The binder covered a largely helical surface of the target, a VRR-NUC domain-containing protein from Enterobacterales. Short stretches of strand and several loops completed the site, which mixed hydrophobic side chains with charged and polar ones.

Target sequence: MRGGKVKKIRHEPELEEQAALIKWADKTVIDGIKIGEYLIHIPNEGRRGPKAARDAKRLGLRAGVSDLFLALPRGGYAGLWLEMKAIDGKPTAEQVSWLNKMIGSGYAAILCYGFVQAKERIMAYVNQD

The starting antibody Fv: VH: QVQLVQSGAELKKPGSSVKVSCKASGYTFTDYLMNWVKQAPGQGLEWIGRIDPLGGYTHYNQDFKDKATLTVDKSTNTAYMELSSLRSEDTAVYYCARDSHSSAADWGQGTLVTVSS VL: DIQMTQSPSTLSASVGDRVTITCKASENVVNYVSWYQQKPGKAPKLLIYGANKLQTGVPSRFSGSGSGTDFTLTISSLQPDDFATYYCGQGLQLPITFGQGTKVEVK

Structure prediction before any mutation:
Amino acid sequence: MRGGKVKKIRHEPELEEQAALIKWADKTVIDGIKIGEYLIHIPNEGRRGPKAARDAKRLGLRAGVSDLFLALPRGGYAGLWLEMKAIDGKPTAEQVSWLNKMIGSGYAAILCYGFVQAKERIMAYVNQD
Amino acid sequence: QVQLVQSGAELKKPGSSVKVSCKASGYTFTDYLMNWVKQAPGQGLEWIGRIDPLGGYTHYNQDFKDKATLTVDKSTNTAYMELSSLRSEDTAVYYCARDSHSSAADWGQGTLVTVSS
Amino acid sequence: DIQMTQSPSTLSASVGDRVTITCKASENVVNYVSWYQQKPGKAPKLLIYGANKLQTGVPSRFSGSGSGTDFTLTISSLQPDDFATYYCGQGLQLPITFGQGTKVEVK
Repeated sequence: MRGGKVKKIRHEPELEEQAALIKWADKTVIDGIKIGEYLIHIPNEGRRGPKAARDAKRLGLRAGVSDLFLALPRGGYAGLWLEMKAIDGKPTAEQVSWLNKMIGSGYAAILCYGFVQAKERIMAYVNQD
Repeated sequence: QVQLVQSGAELKKPGSSVKVSCKASGYTFTDYLMNWVKQAPGQGLEWIGRIDPLGGYTHYNQDFKDKATLTVDKSTNTAYMELSSLRSEDTAVYYCARDSHSSAADWGQGTLVTVSS
Repeated sequence: DIQMTQSPSTLSASVGDRVTITCKASENVVNYVSWYQQKPGKAPKLLIYGANKLQTGVPSRFSGSGSGTDFTLTISSLQPDDFATYYCGQGLQLPITFGQGTKVEVK
């Protein structure tokens, strides 16, 4: 170790963390409910040319809308909005504003850094009465 | 019950390195992120970074990016923090803390690292 | 980075008093605020998460409130065991940041 640093472990990309969550959700059954059947991806990201971007906006694409929505009412909430970040990511102001708006509208809304945290938060949400 | 047991106090010379361990029990180690926190004598809390024990991925506070290295050993349910190029300012108690509900929910007992000529 | 500003720095109180500690975030942290208690020589202990959720095993005299940028920890009737230092922290945005602490001491 003389004169050098231990090589730091690189983080997994945001896409791979979300894909891992979806894979987990599709295999997970709680109280007879397969979580993946209710976990919806909101496709508000990705590269677009000018025409595709205009079309998406015309059809209701909104800045800051969270990547995922769990369409299961629990604990008095109408559902769960989930913003996924890679462990080194940072939420935008629009994403923070959306989460805050959803909380004020009767939803649960969370921001998670990676699959492990997202899984833990979904499990906590689903297990509410 | 959730328990985080850290390695014992360390007395180190400037320029050396130290590796602090944090052995977890009472829960599934790979289901929760692990945070590391510094508390200098008489001071508040400063977040160093955290590690995802499932994949080994990390995020560091920029102030610690070239100071701290976080790793895990899944076979022993142990998290590690290595501090390099120690200076007197690195004298502090260092905590591991399990992340739950986006909070530092369960804490180790702390490890005092003293850097002295 | 998000700054968490706690007040007061030190608070003198008697057993039975209602104690209020405030924490102000430099940016909107939604409800990603936690409160911690620390006694000399001990690790911090989580009291409140999600701004107002009581951690398991924490006495109900502790409560949290607030959203956005302004947050409050309240101890409804101070007990001898509650003389300690309290920290707020935010977990919305990395790096995680803490307030400077509030020492609650015997009047």

All structures and outcomes were computed rather than measured, with each edit's effect deduced from how a model rated the predicted interface. Binder residues carry H: for the heavy chain or L: for the light chain, and target residues have no prefix. Numbering runs sequentially along each chain, not by an antibody scheme. Each variant was built on the best design so far and compared with it.

## Variant 1: H:D52K and H:T58S

With H:D52K and H:T58S, the antibody was predicted to bind far worse, and both edits were dropped. In CDR-H2, H:D52 had rested against V116, close to the like-charged E17, while H:T58 only grazed I87. Lysine might have been expected to relieve the repulsion, but the variant could not be placed reliably on the target, leaving the cause unclear.

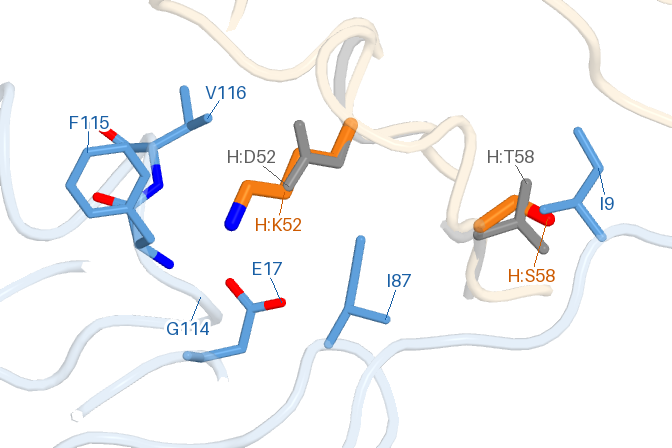
H:D52K and H:T58S are overlaid on the earlier pose near E17, I87 and V116, with old side chains gray, new ones orange and target residues blue. Each close-up shows one of several predicted models, with close polar atoms joined by dashes; only those that persist from model to model count as bonds in the text.

## Variant 2: H:S100V and L:N28H

The pair H:S100V and L:N28H was predicted to be strongly deleterious and was discarded. H:S100 in CDR-H3 had hydrogen-bonded to E120, and L:N28 in CDR-L1 had lain against V96. Valine lacks a hydroxyl and histidine is bulkier than asparagine, but no dependable structure emerged to show whether either difference mattered.

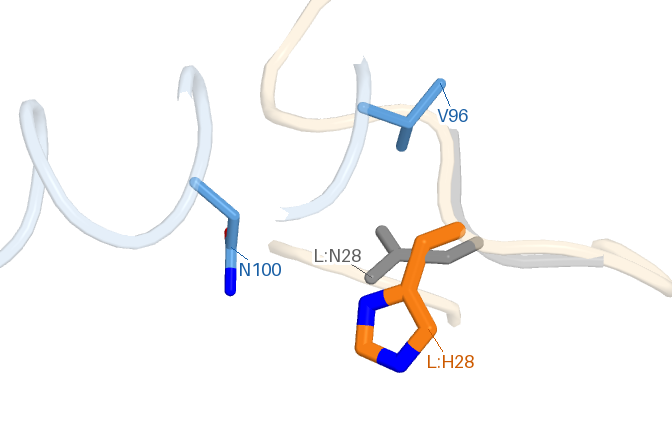
L:N28H is overlaid on the earlier pose beside V96 and N100.

## Variant 3: L:L92F

L:L92F alone was predicted to make binding far worse, so leucine stayed. This CDR-L3 residue had nestled against V96 and L111, with its backbone hydrogen-bonded to Y113. The variant's position on the target was uncertain, but since phenylalanine is also hydrophobic, the likely problem was the size or shape of its rigid ring.

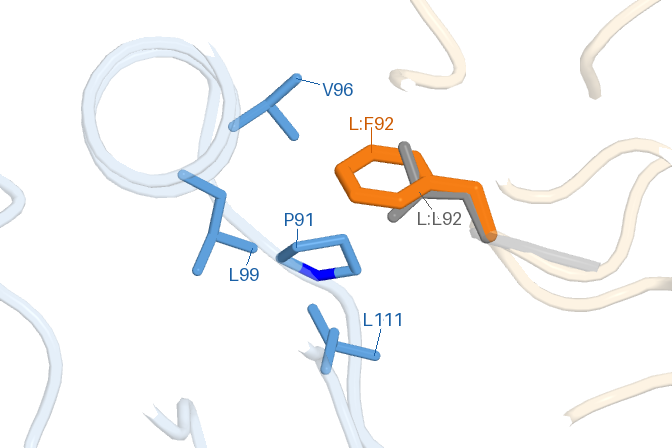
L:L92F is overlaid on the earlier pose among P91, V96, L99 and L111.

## Variant 4: H:D99R

H:D99R was predicted to be highly deleterious and was rejected. The aspartate in CDR-H3 had formed a hydrogen bond with Q117. No trustworthy arrangement was found for the variant; plausibly, a long, positive hydrogen-bond donor could not stand in for a short acceptor.

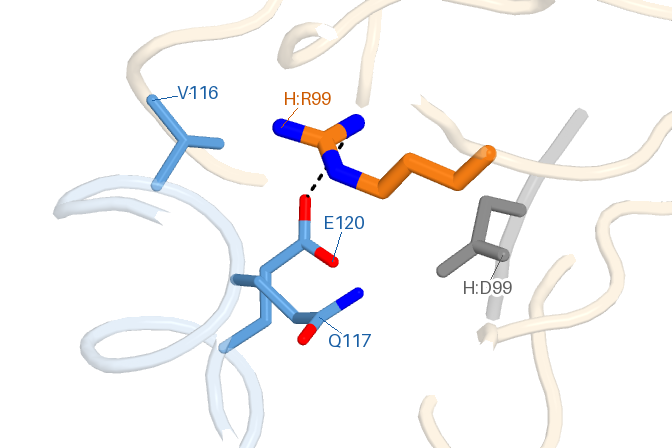
H:D99R is shown with V116, Q117 and E120.

## Variant 5: L:Y32D

The variant carrying L:Y32D was predicted to bind better and became the best design so far. The CDR-L1 tyrosine had leaned on I110 and L111 and hydrogen-bonded to the L111 backbone, whereas aspartate only brushed L111. Elsewhere, H:S102 gained a hydrogen bond to Q117. Removing the ring may have let the antibody settle differently, though the local contacts did not explain the gain.

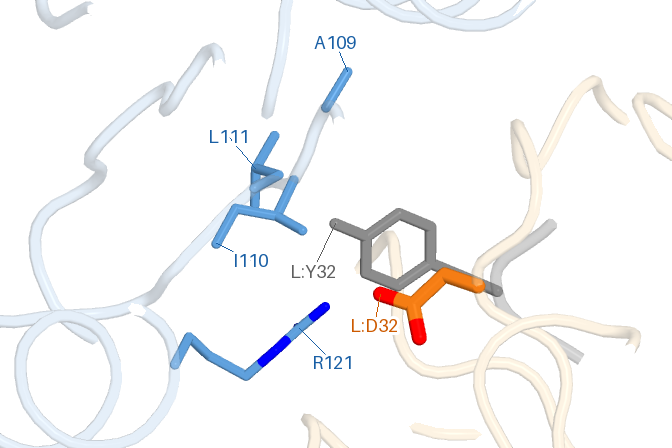
L:Y32D is shown with A109, I110, L111 and R121.

## Variant 6: H:D99L and L:N28H

Combining H:D99L with L:N28H gave a design predicted to bind far worse, and neither edit was kept. Leucine could not reproduce the hydrogen bond from H:D99 to Q117. L:N28, still against V96, had by now acquired a hydrogen bond to N100, which histidine may have disturbed. The modelled complex was too uncertain to apportion the loss.

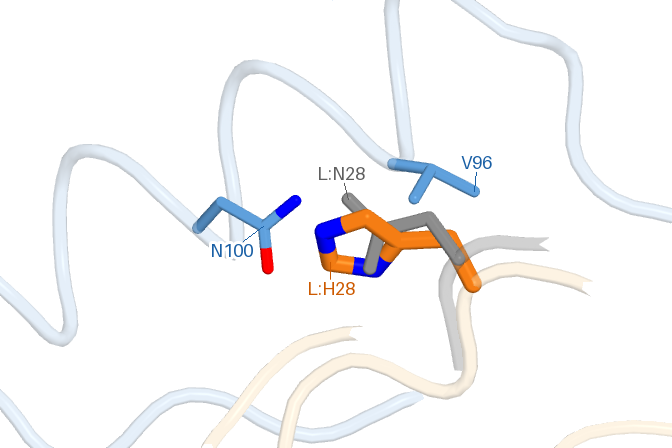
L:N28H is shown with V96 and N100.

## Variant 7: H:Y32D and L:K53I

Together, H:Y32D and L:K53I were predicted to be severely deleterious and were set aside. H:Y32 in CDR-H1 had rested on E120, so aspartate risked charge repulsion. L:K53 in CDR-L2 had lain along Y77 and made a hydrogen bond to it that an isoleucine side chain cannot form. Either could have contributed, but no credible binding mode was obtained.

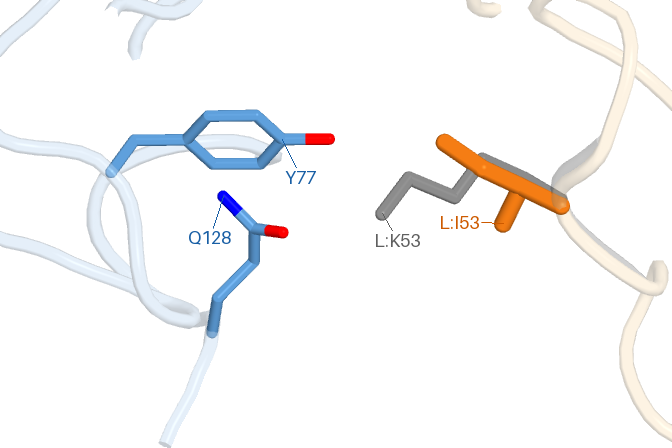
L:K53I is overlaid on the earlier pose near Y77 and Q128.

## Variant 8: H:Y32H and H:S100K

With H:Y32H and H:S100K, the antibody was predicted to bind better, and both edits were carried forward. Histidine kept the tyrosine's contact with E120, and lysine lay against E120 in place of the serine's hydrogen bond. H:S102 lost its bond to Q117, and L:K53 lost its packing against Y77. Positive charge beside the glutamate may have helped, although no salt bridge appeared and neither edit was tested alone.

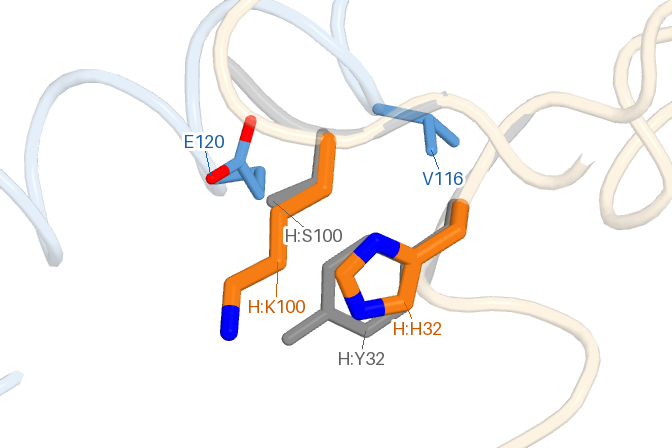
H:Y32H and H:S100K are shown with V116 and E120.

## Variant 9: L:V30T

L:V30T was predicted to be neutral and was not adopted. The CDR-L1 valine had contacted L99, N100 and I103; threonine, similar in shape but more polar, retained L99 and N100. L:K53 again lay against Y77, and L:S67 gained a hydrogen bond to N100, perhaps offsetting the lost contact with I103.

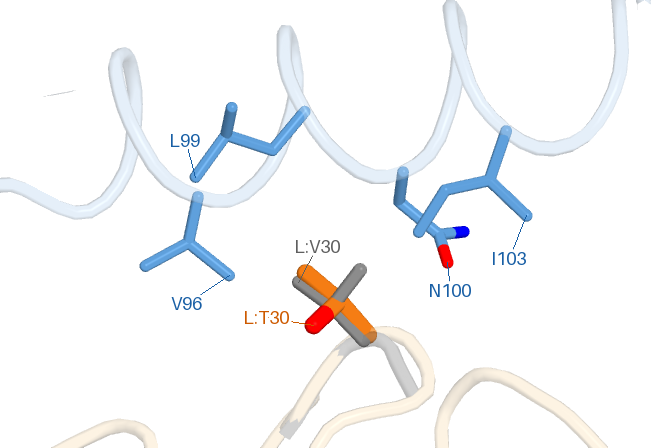
L:V30T is shown with V96, L99, N100 and I103.

## Variant 10: H:G55K and H:H59Y

The CDR-H2 edits H:G55K and H:H59Y were jointly predicted to be beneficial, giving a new best design so far. Glycine had made no stable target contact, whereas lysine reached E12 and formed a salt bridge. H:H59 had touched D88 and hydrogen-bonded to the I87 backbone; tyrosine gave up that bond and lay against both residues. H:R50 also gained contact with I87. The charge pairing, the fuller covering of I87 or both could have accounted for the gain.

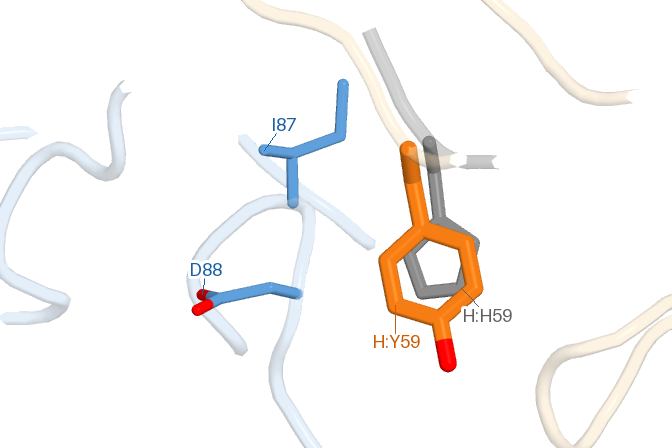
H:H59Y is shown with I87 and D88.

## Variant 11: H:H101Q

H:H101Q left predicted binding about the same, so histidine remained in CDR-H3. The backbone hydrogen bond to E120 survived, and glutamine added a bond to R121. However, H:S102 lost its own bond to R121, H:K100 moved off E120 and L:L92 off L111. The gain and the losses appeared to cancel.

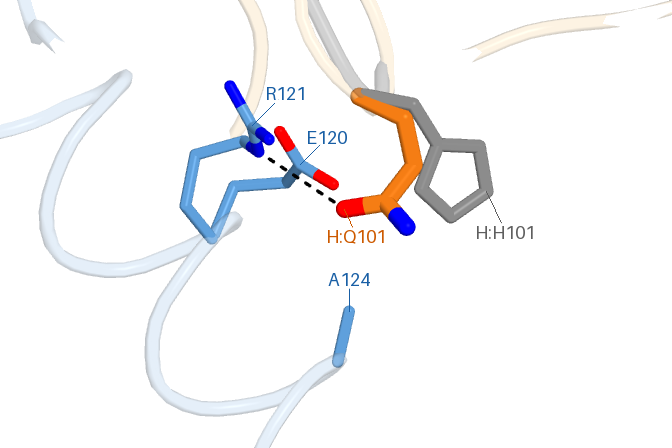
H:H101Q is shown with E120, R121 and A124.

## Variant 12: H:D31N

The CDR-H1 edit H:D31N was predicted to be neutral and was not retained. A salt bridge with K119 became a hydrogen bond, and H:S102 lost its bond to R121. An uncharged polar partner seemed sufficient for K119.

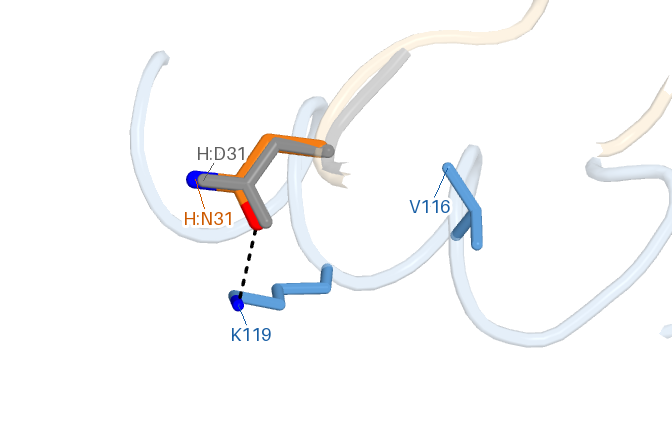
H:D31N is shown with V116 and K119.

## Variant 13: H:K55R and H:K100R

A variant with H:K55R and H:K100R was predicted to bind about equally well, and the lysines stayed. H:R55 formed its salt bridge with E17 instead of E12, while H:R100 lay against E120 as lysine had. These acidic neighborhoods apparently accepted either long, positive side chain.

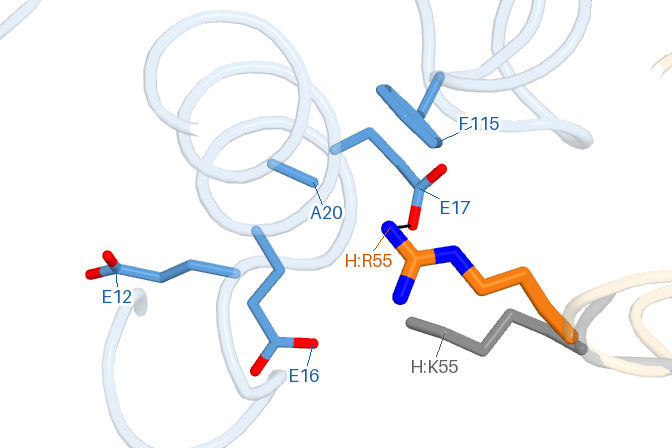
H:K55R is shown near E12, E16 and E17.

## Variant 14: H:T58K

H:T58K was predicted to make little difference and was left out. Threonine and lysine both merely skimmed I87, suggesting that this CDR-H2 position was too peripheral for the extra length and charge to matter.

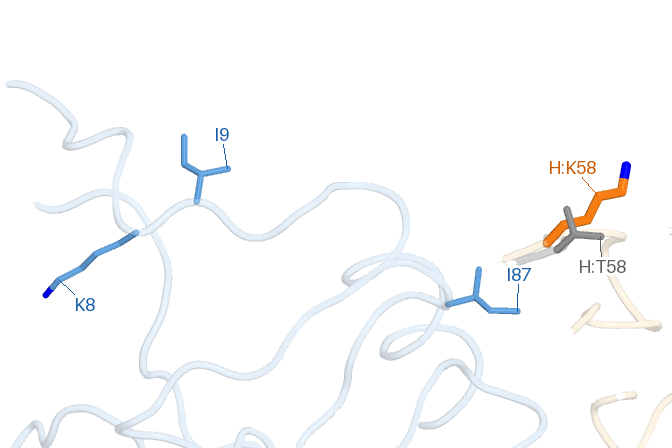
H:T58K is shown with K8, I9 and I87.

## Variant 15: H:T58R and L:L92W

H:T58R with L:L92W was predicted to bind far worse, and the pair was rejected. Arginine, like threonine, hardly reached I87. Tryptophan preserved the contacts with V96 and L111 and the backbone bond to Y113, and extended to P91 and L99. L:N28 also gained a hydrogen bond to N100.

These added contacts did not explain the loss. Because H:T58K had been neutral and L:L92F strongly deleterious in the predictions, the bulky ring was the likelier cause, though it was not isolated.

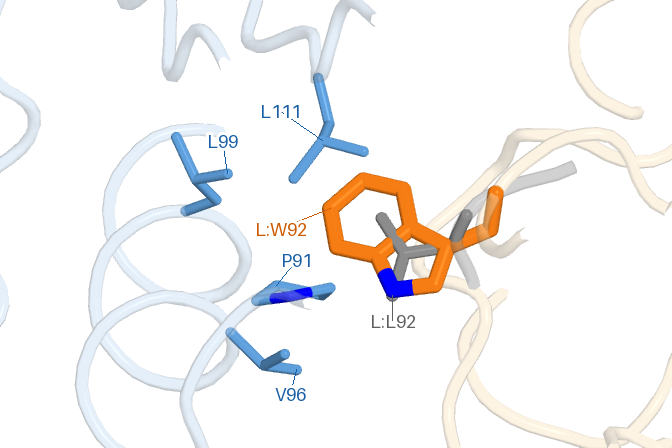
L:L92W is shown with P91, V96, L99 and L111.

## Variant 16: H:L54Y and H:D99N

Introducing H:L54Y and H:D99N was predicted to be deleterious, and neither went forward. In CDR-H2, tyrosine covered F115 and V116 as leucine had. Asparagine removed the like-charge pairing of H:D99 with E120 but also lost the hydrogen bond to Q117. H:S102 picked up a bond to Q117, H:R50 shifted from I87 to Y113, and L:L92 lost contact with L111. A need for aspartate would fit all the edits at H:99, but the tyrosine may have contributed too.

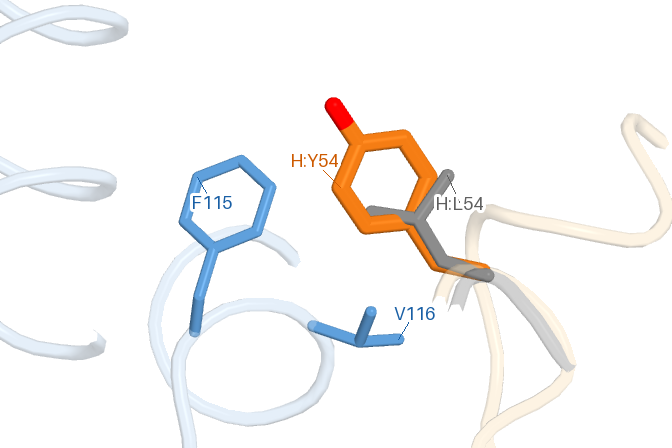
H:L54Y is shown with F115 and V116.

## Variant 17: H:L33M and L:V30N

The antibody bearing H:L33M and L:V30N was predicted to bind far worse, so the best design so far stood. H:L33 in CDR-H1 had sat against V116 and Q117, whereas methionine made only glancing contact with I87, Y113 and V116. L:N30 kept N100 and I103 but lost L99, and H:R50 lost I87. Looser hydrophobic packing at either site was a plausible cause.

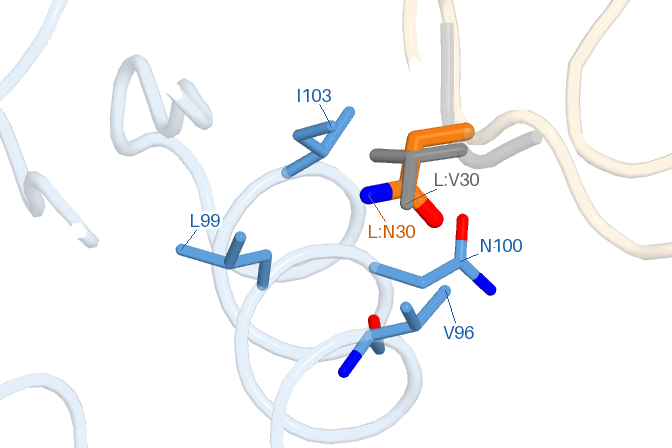
L:V30N is shown with V96, L99, N100 and I103.

## The resulting design

The best design overall was variant 10, which carried L:Y32D, H:Y32H, H:S100K, H:G55K and H:H59Y. It was predicted to bind far better than the starting antibody, with a confidently modelled interface.

Its sequence: VH: QVQLVQSGAELKKPGSSVKVSCKASGYTFTDHLMNWVKQAPGQGLEWIGRIDPLKGYTYYNQDFKDKATLTVDKSTNTAYMELSSLRSEDTAVYYCARDKHSSAADWGQGTLVTVSS VL: DIQMTQSPSTLSASVGDRVTITCKASENVVNDVSWYQQKPGKAPKLLIYGANKLQTGVPSRFSGSGSGTDFTLTISSLQPDDFATYYCGQGLQLPITFGQGTKVEVK

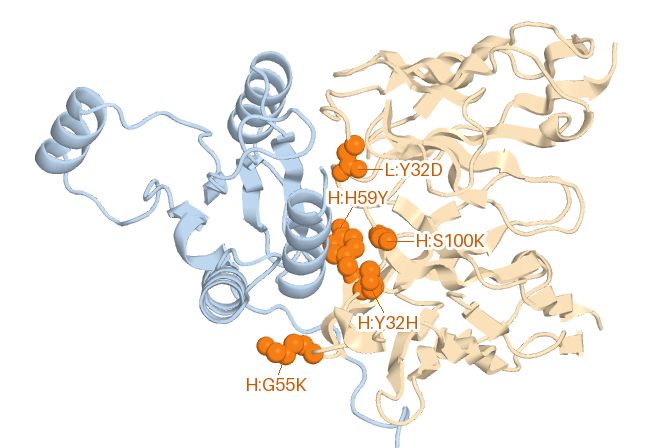
The whole final complex is shown with the target pale blue, the binder pale orange and the side chains that differ from the start as orange spheres.

## What this target wanted from a binder

The predictions favored moderately sized aliphatic side chains on the hydrophobic patches: L:L92 against V96 and L111, H:L33 against V116 and Q117, and H:L54 against F115 and V116. Beside L99 and N100, L:30 accepted either valine or threonine. At L:32, near L111, aspartate was preferred to tyrosine.

Around the target's glutamates, the predictions favored designs with lysine or arginine at H:55, facing E12 or E17, and at H:100, beside E120. The lysines arrived together with H:Y59 over I87 and D88 and H:H32 against E120, so individual contributions remained unresolved. The hydrogen bonds from H:D99 to Q117 and from L:K53 to Y77 appeared worth preserving. There was more freedom at H:31, H:58 and H:101, where the single polar substitutions were predicted to be neutral.

The predictions most clearly disfavored an aromatic ring at L:92 and arginine at H:99. With less certainty, because those edits came in pairs, they also argued against histidine at L:28, aspartate at H:32 and removing H:D52 or H:D99 simply because a like charge lay nearby.